The target is an arsenate reductase from Alphaproteobacteria, a type of enzyme that reduces arsenate to arsenite. The binder is a nanobody (VHH), numbered sequentially along its chain rather than by an antibody scheme.

Target sequence: MEYSLIYYPKCSTCVKGLALLHEHGMKPQLINYMTEGLSETQIAQIGRMIGSVRAIIREKTAIEKGVELDQSDDALIAAIVSDLSLLQRPILIKVDEAIVGRPIEAMLALK

Starting nanobody: QVQLQESGGGLVQAGGSLRLSCAASGRTSSNYIMGWFRKAPGKEREFVAAISLLDGRTYYADSVKGRFAFSRDNAKNTVYLQMNSLKPEDTAVYYCVAGHAFPVRPEDPERYYYWGQGTQVTVSS

Predicted structure:
């Protein structure tokens, strides 16, 4: 099954989320985005699949770094491309659908 | 599920050209990367080229850069690989592949979920 998981191995939610997916027979391809990178187009598409760019931003991190959350979607996407630590994780992707794994059980909706 | 059907292979003299086609049917998506791998006798499968359907970005193996070029027809869910200046070492079975466009390693065969049945390209001296 063609699942991809945007994840960061030092993120405990990502590790727990992956274990949960494995327990349910889901075996996503892992994208360690902090080392592999994501393009502006890829980040925009994730926002579109989820239906919200705000939902893919780590809000506490953005506030700590002085990133204005009330900016346009394009500006927020550009901020994430410039600093991938702003991207919320994990994100499970199945073809044209995506879900932020917070809580991790939400990702089971794509089974 | 996605089904991939290759066509356009054949016999051609060195220096000649062929155009490979790969038609995708089933649950297709603009979130896919599509491409080609090839297998020559006695060699491992080798990456040839890929195109992201999400953003149109292309990737080529060093051995084919400048000689092979992608195009696509979105209305037909088809990608094309124009192969120019063909050499005998391009002789192989060419497999169309498809996978999700978010993995950024197009050369890794394990990143592709779907594989066609292959089309033979033979380049004679």
């Amino acid at each position: 099954m063609e699942y991809s998981l945007i994840y960061y191995p030092k993120c405990s939610t990502c590790v727990k989320g992956l274990a949960l997916l494995h327990e349910h027979g889901m075996k996503p391809q892992l994208i360690n985005y902090m080392t592999e990178g994501l393009s502006e187009t890829q980040i925009a598409q994730i926002g579109r699949m989820i239906g919200s760019v705000r939902a893919i931003i780590r809000e506490k991190t953005a506030i700590e770094k002085g990133v204005e959350l009330d900016q346009s979607d394009d500006a927020l996407i550009a901020a994430i491309v410039s600093d991938l630590s702003l991207l919320q994780r994990p994100i499970l992707i199945k073809v044209d659908e995506a879900i932020v794994g917070r809580p991790i059980e939400a990702m089971l909706a794509l089974k | 599920q996605v089904q991939l059907q290759e066509s356009g292979g054949g016999l051609v003299q060195a220096g000649g050209s062929l155009r490979l086609s790969c038609a995708a049917s089933g649950r297709t998506s603009s979130n896919y990367i599509m491409g080609w791998f090839r297998k020559a006798p006695g060699k491992e499968r080798e990456f040839v080229a890929a195109i992201s359907l999400l953003d149109g970005r292309t990737y080529y193996a060093d051995s084919v850069k400048g000689r092979f070029a992608f195009s696509r027809d979105n209305a037909k869910n088809t990608v094309y690989l124009q192969m120019n200046s063909l050499k005998p070492e391009d002789t192989a079975v060419y497999y169309c592949v498809a996978g999700h466009a978010f993995p950024v390693r197009p050369e890794d065969p394990e990143r592709y979920y779907y594989w066609g049945q292959g089309t033979q390209v033979t380049v004679s001296s």

The site spans the target's helical residues E36, T41, Q42, Q45, I46 and M49, strand residues Y3, Q29 and I93, and loop residues E2, V95 and D96. All structures and binding outcomes described here come from computation, not experiment. Each variant is built on and compared with the reference, the best design up to that point, which is initially the starting nanobody.

## Variant 1: Y113->D

Binder Y113, in CDR3, packs against target E2 and Q29 and hydrogen-bonds to the backbone of Y3. With aspartate here, the nanobody is predicted to bind far more weakly. No reliable binding pose emerges. The substitution removes a broad ring and puts a negative charge near E2, and either could be responsible.

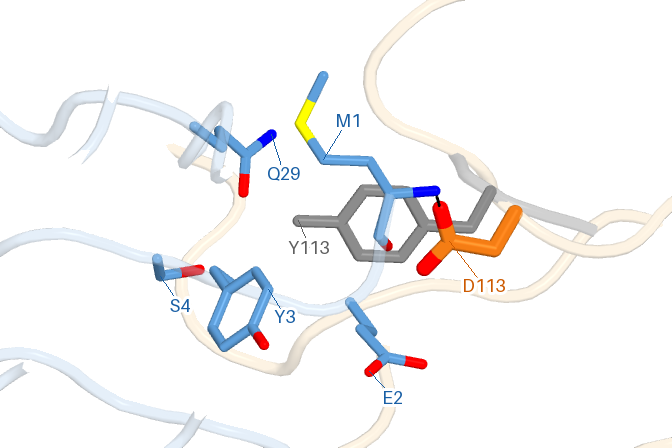
Y113->D beside target E2, Y3 and Q29, with the old side chain gray, the new one orange and target residues blue. Here and below, any dashes link polar atoms that lie close in one sampled model; only those that persist from model to model count as bonds in the text.

## Variant 2: D55->F

This substitution replaces a CDR2 aspartate that rests against target T41. The modelled interface deteriorates sharply, and the nanobody cannot be placed with confidence. That modest contact does not explain so large an effect, though phenylalanine may be too bulky or may disturb the loop.

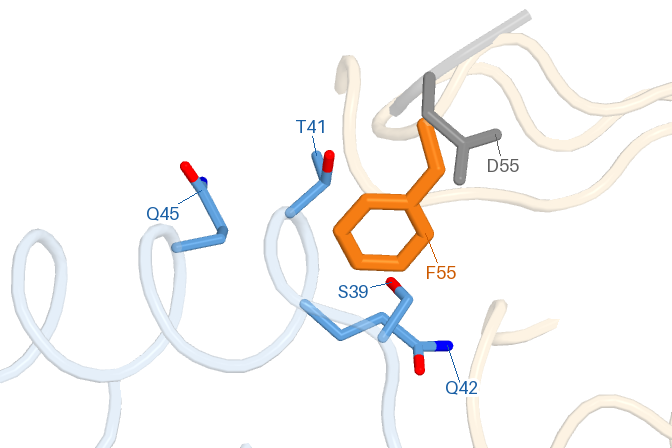
D55->F laid onto the earlier design's pose, near target S39, T41, Q42 and Q45.

## Variant 3: N31->I

In CDR1, binder N31 packs against target Q45 and hydrogen-bonds to Q45, D96 and the backbone of V95. Predicted affinity decreases greatly with isoleucine, and the binding orientation becomes uncertain. Although similar in size, isoleucine has no side-chain donor or acceptor, so it probably leaves these polar groups without a partner.

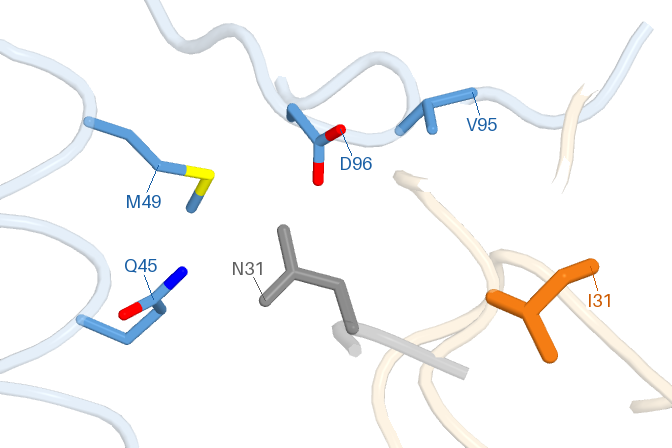
N31->I laid onto the earlier design's pose, near target Q45, V95 and D96.

## Variant 4: L54->W

Binder L54, in CDR2, lies against T41, Q42 and Q45 on a target helix. Tryptophan is predicted to destabilize the complex severely, and no dependable pose is found. Its rigid indole may need more room than this surface offers.

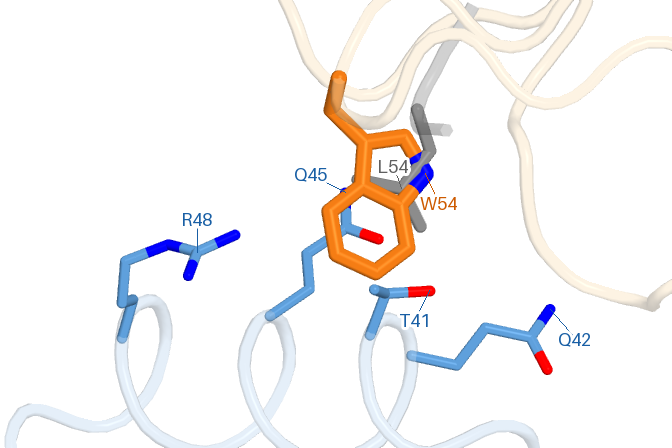
L54->W with target T41, Q42, Q45 and R48.

## Variant 5: L54->T

Threonine replaces the same leucine against target T41, Q42 and Q45. The variant is far inferior by the score and has no well-defined placement. Shorter and more polar, threonine probably covers too little of the helix.

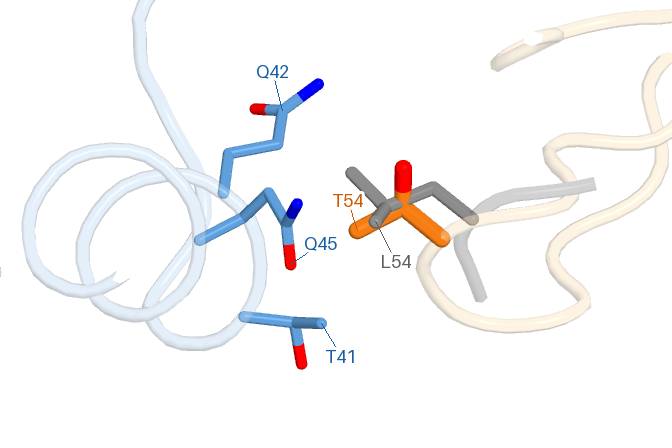
L54->T with target T41, Q42 and Q45.

## Variant 6: P103->T

Binder P103, in CDR3, only grazes target Q29 and I31. With threonine, the nanobody is predicted to bind much more tightly, and this variant becomes the reference. The T103 backbone hydrogen-bonds to target Q42, while binder H100 gains packing against Y3 and a hydrogen bond to S4. Removing proline frees a backbone NH and relaxes a constraint on the loop, which plausibly lets CDR3 settle more closely.

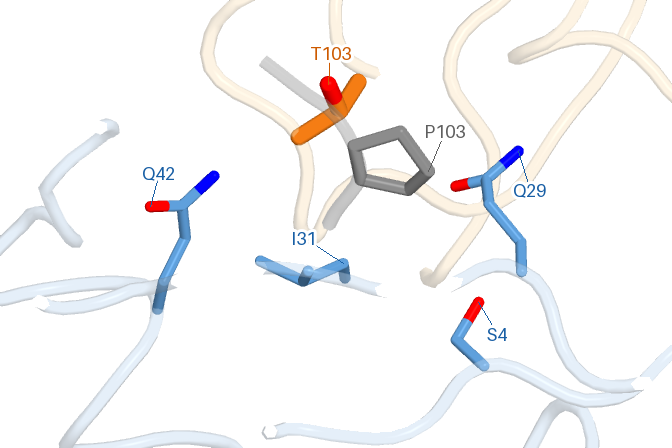
P103->T with target S4, Q29, I31 and Q42.

## Variant 7: L54->D

In the new reference, binder L54 still packs against target T41, Q42 and Q45. Aspartate causes a large decrease in predicted affinity, with no trustworthy pose. A short carboxylate offers little nonpolar surface and is likely costly to shield from water.

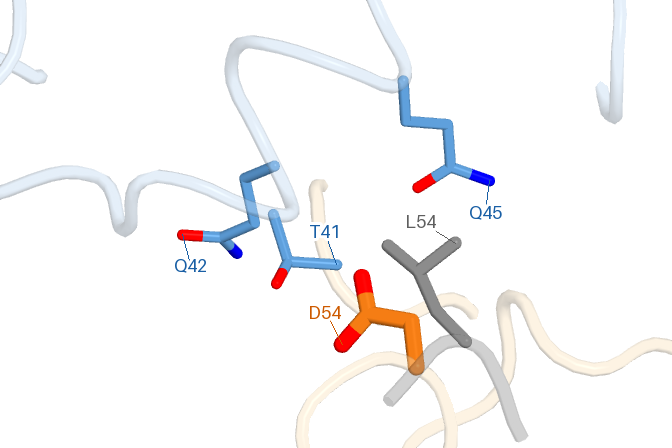
L54->D with target T41, Q42 and Q45.

## Variant 8: L54->E

Glutamate, a methylene longer than aspartate, takes the leucine's place beside target T41, Q42 and Q45. The modelled interface deteriorates severely, again leaving the placement unresolved. Extra reach apparently does not compensate for exchanging a hydrocarbon tip for a charge.

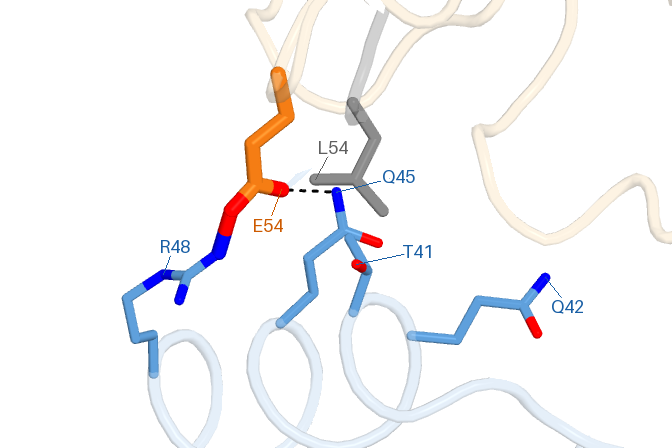
L54->E with target T41, Q42, Q45 and R48.

## Variant 9: R111->S

Binder R111, in CDR3, forms a salt bridge with target E36 and hydrogen-bonds to the backbone of L30. It also packs against Q29 and bonds to it through both side chain and backbone. The serine variant is predicted to bind more weakly.

S111 keeps no persistent contact. Binder H100, F102 and T103 gain contacts with target E2, I31 and Q29, respectively, but H100 loses Y3 and S4, and L54 loses Q42. The rearrangement seems unable to make up for arginine's reach and charge.

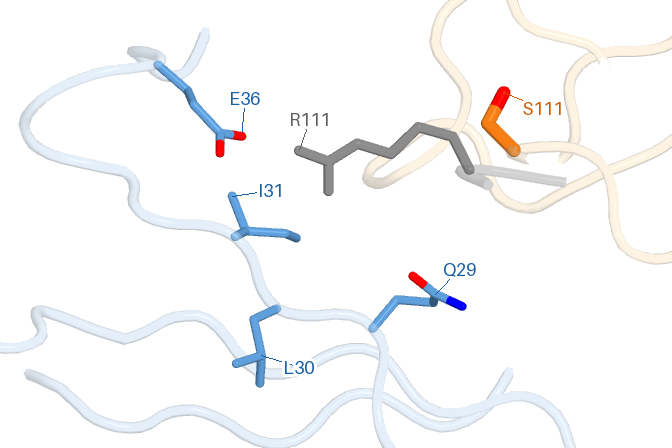
R111->S with target Q29, L30, I31 and E36.

## Variant 10: L54->I

Isoleucine replaces its isomer, the leucine touching target T41, Q42 and Q45. The variant is inferior by the score. I54 retains T41 and Q45 but loses Q42, and binder H100 loses its packing and hydrogen bond with V95. Since size and hydrophobicity are preserved, the position of the branch probably matters.

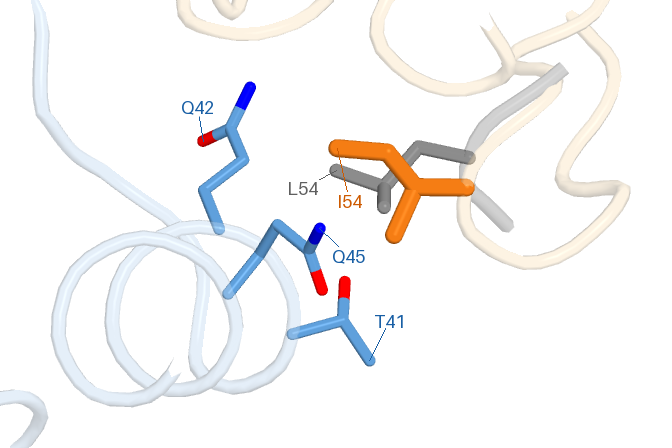
L54->I with target T41, Q42 and Q45.

## Variant 11: Y113->F

In the reference, binder Y113 packs against target E2 and Y3 and hydrogen-bonds to the Y3 backbone. Removing its hydroxyl is predicted to stabilize the complex, and the substitution is carried forward. F113 gives up the hydrogen bond and packs against E2 and Q29. Binder Y32 gains contact with V95, while R111 stops packing against Q29. The ring appears to be the useful part, and it may sit more freely without the hydroxyl.

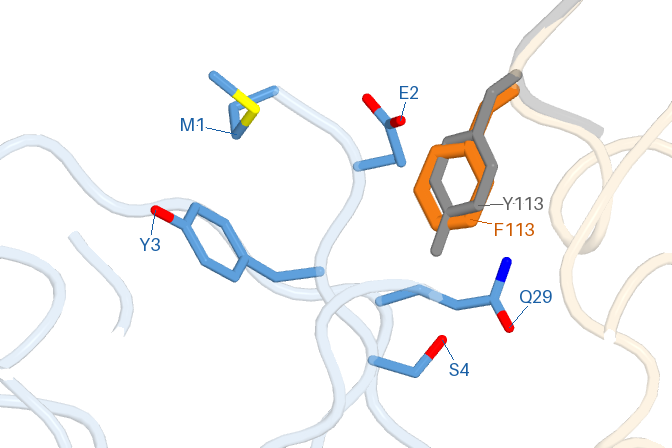
Y113->F with target E2, Y3, S4 and Q29.

## Variant 12: R111->N

Binder R111 now bridges to target E36 and hydrogen-bonds with Q29 and the L30 backbone. With asparagine, predicted affinity decreases. N111 merely brushes Q29, and binder T103 loses its backbone bond to Q42. A short, neutral amide seems a poor replacement for a long cation.

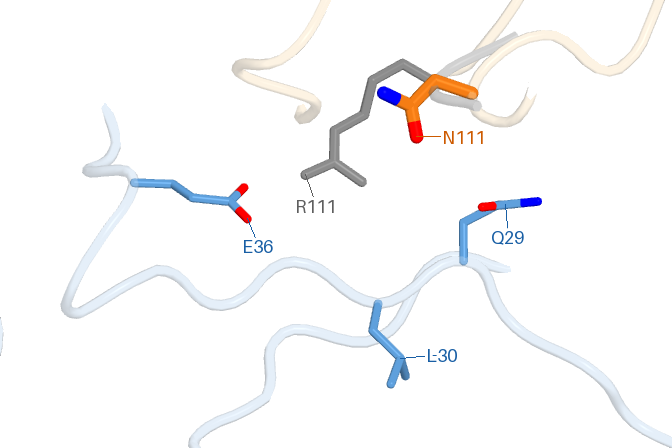
R111->N with target Q29, L30 and E36.

## Variant 13: N31->M

Methionine replaces the binder asparagine that hydrogen-bonds to target Q45, D96 and the V95 backbone. This variant is predicted to bind much more weakly and yields no credible pose. Flexible methionine fares like branched isoleucine, which points to the missing amide as the shared problem.

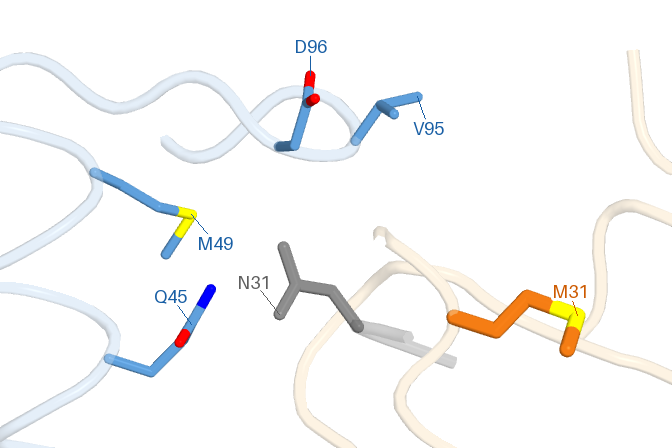
N31->M with target Q45, M49, V95 and D96.

## Variant 14: R111->Y

Tyrosine replaces the binder arginine that engages target Q29, L30 and E36. The modelled interface deteriorates. Y111 preserves the hydrogen bonds with Q29 and the L30 backbone and packs against Q29, but the salt bridge disappears, as does the bond from binder T103 to Q42. Serine, asparagine and tyrosine all lack the charge pairing with E36, making its loss the likeliest common cause.

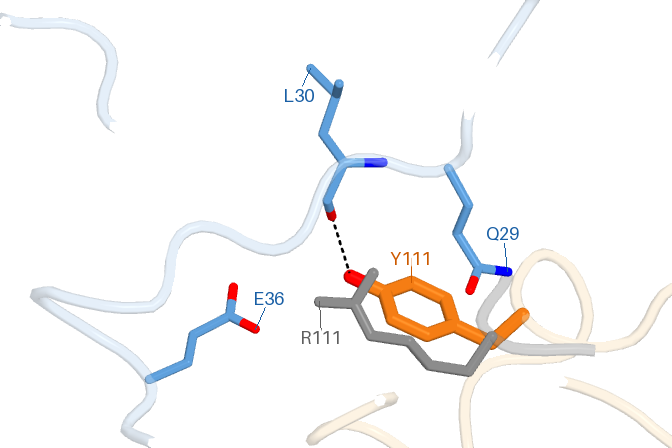
R111->Y with target Q29, L30 and E36.

## Variant 15: F113->I

Binder F113 packs against target E2 and Q29. Isoleucine is predicted to destabilize the complex strongly. I113 makes only a glancing contact with target M1, and the losses spread: binder Y32 leaves V95, H100 leaves I93, and T103 no longer bonds to Q42. Together with the aspartate result, this suggests that the position needs a flat aromatic ring, and that hydrophobicity alone is insufficient.

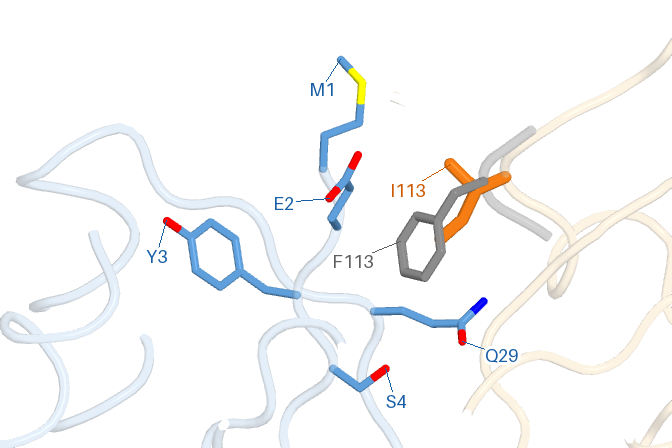
F113->I with target M1, E2, Y3 and Q29.

## Variant 16: Y32->T

In CDR1, binder Y32 rests against target V95. The threonine variant is inferior by the score. T32 has no lasting contact with the target, probably because it is too short to reach the valine.

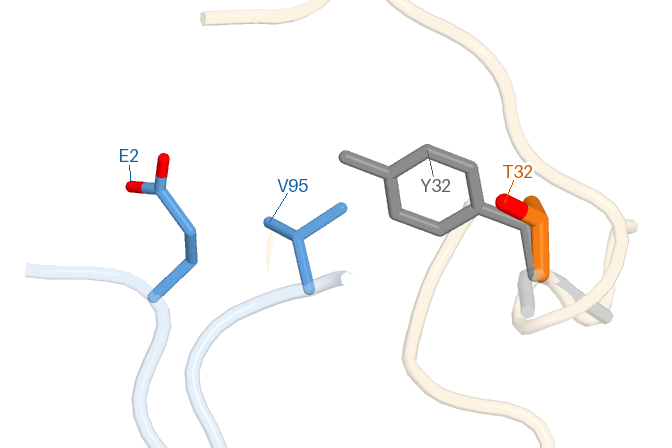
Y32->T with target E2 and V95.

## Variant 17: Y112->F

Binder Y112, in CDR3, makes only marginal contact with target Q29. Predicted affinity is essentially unchanged with phenylalanine, and the reference keeps its tyrosine. F112 is just as peripheral, so the hydroxyl seems to contribute little.

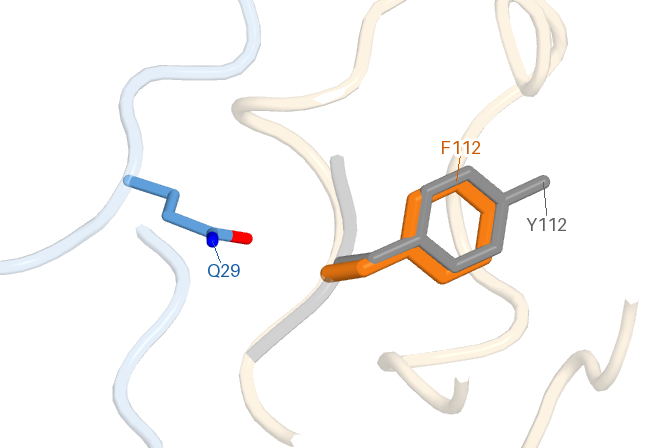
Y112->F with target Q29.

## Variant 18: V104->M

Binder V104, in CDR3, packs against target E36 and G37. With methionine, the modelled interface improves, and this variant becomes the reference. M104 retains that packing and adds a backbone hydrogen bond to E36. Binder T103 and the R105 backbone also bond to E36, while R111 gains packing against I31 and loses its bond to L30. Because the new hydrogen bonds do not involve the methionine side chain, the benefit may be indirect, with an unbranched residue letting the loop close around E36.

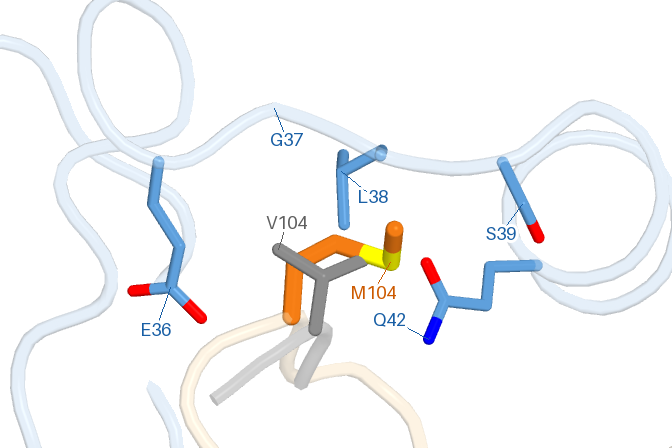
V104->M with target E36, G37, L38 and Q42.

## Variant 19: F102->S

Binder F102, in CDR3, packs among target Q42, Q45, I46, M49 and I93. Predicted affinity decreases steeply with serine, and no convincing pose remains. A small polar residue presumably leaves this largely hydrophobic patch unfilled.

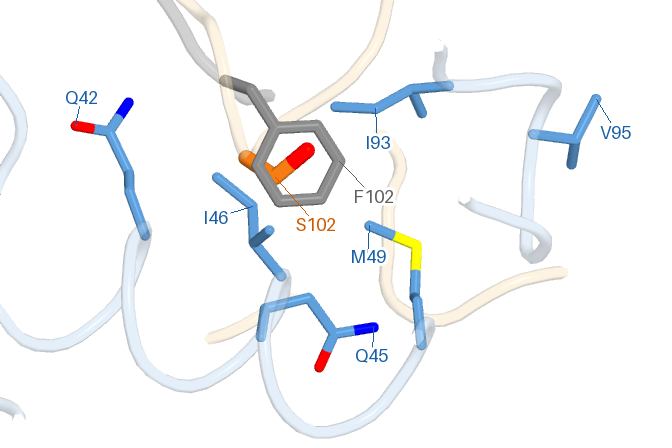
F102->S with target Q42, Q45, I46, M49 and I93.

## Final design

The best design overall is variant 18, which combines P103->T, Y113->F and V104->M, all in CDR3. It is predicted to bind far more tightly than the starting nanobody, and its interface is modelled with confidence.

Final nanobody: QVQLQESGGGLVQAGGSLRLSCAASGRTSSNYIMGWFRKAPGKEREFVAAISLLDGRTYYADSVKGRFAFSRDNAKNTVYLQMNSLKPEDTAVYYCVAGHAFTMRPEDPERYFYWGQGTQVTVSS

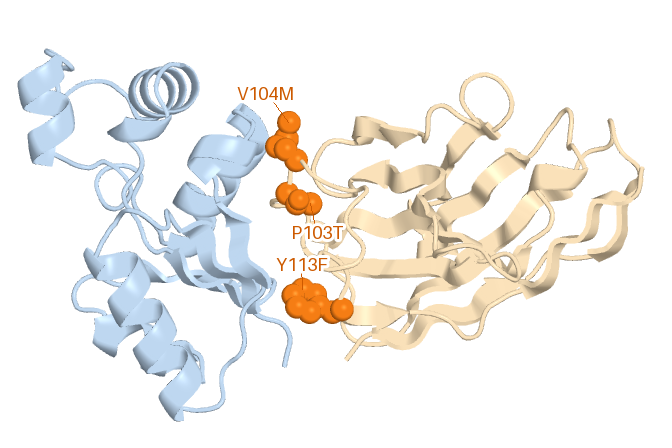
The final complex, with the target pale blue, the binder pale orange and side chains that differ from the start as orange spheres.

## What the target wants from a binder

The predictions favor a large hydrophobic residue at binder position 102, where phenylalanine covers target I46, M49 and I93, and an aromatic ring at 113 against E2, Y3 and Q29, preferably phenylalanine. Leucine suits position 54, against T41, Q42 and Q45, better than any alternative tried. Tyrosine at 32 is favored for reaching V95. Binder H100 also contacts target E2, Y3, S4, I93 and V95, but its side-chain requirements are untested.

The polar parts of the site favor specific partners: asparagine at binder position 31 for target Q45, D96 and the V95 backbone, and arginine at 111 for E36. Threonine at 103 and methionine at 104 are preferred, apparently because they help the CDR3 backbone hydrogen-bond to Q42 and E36.

The models argue against nonpolar residues at 31, neutral ones at 111, non-aromatic ones at 113, proline at 103, phenylalanine at 55, and small polar residues at 32 or 102. At 54, they disfavor acidic, bulkier and beta-branched side chains.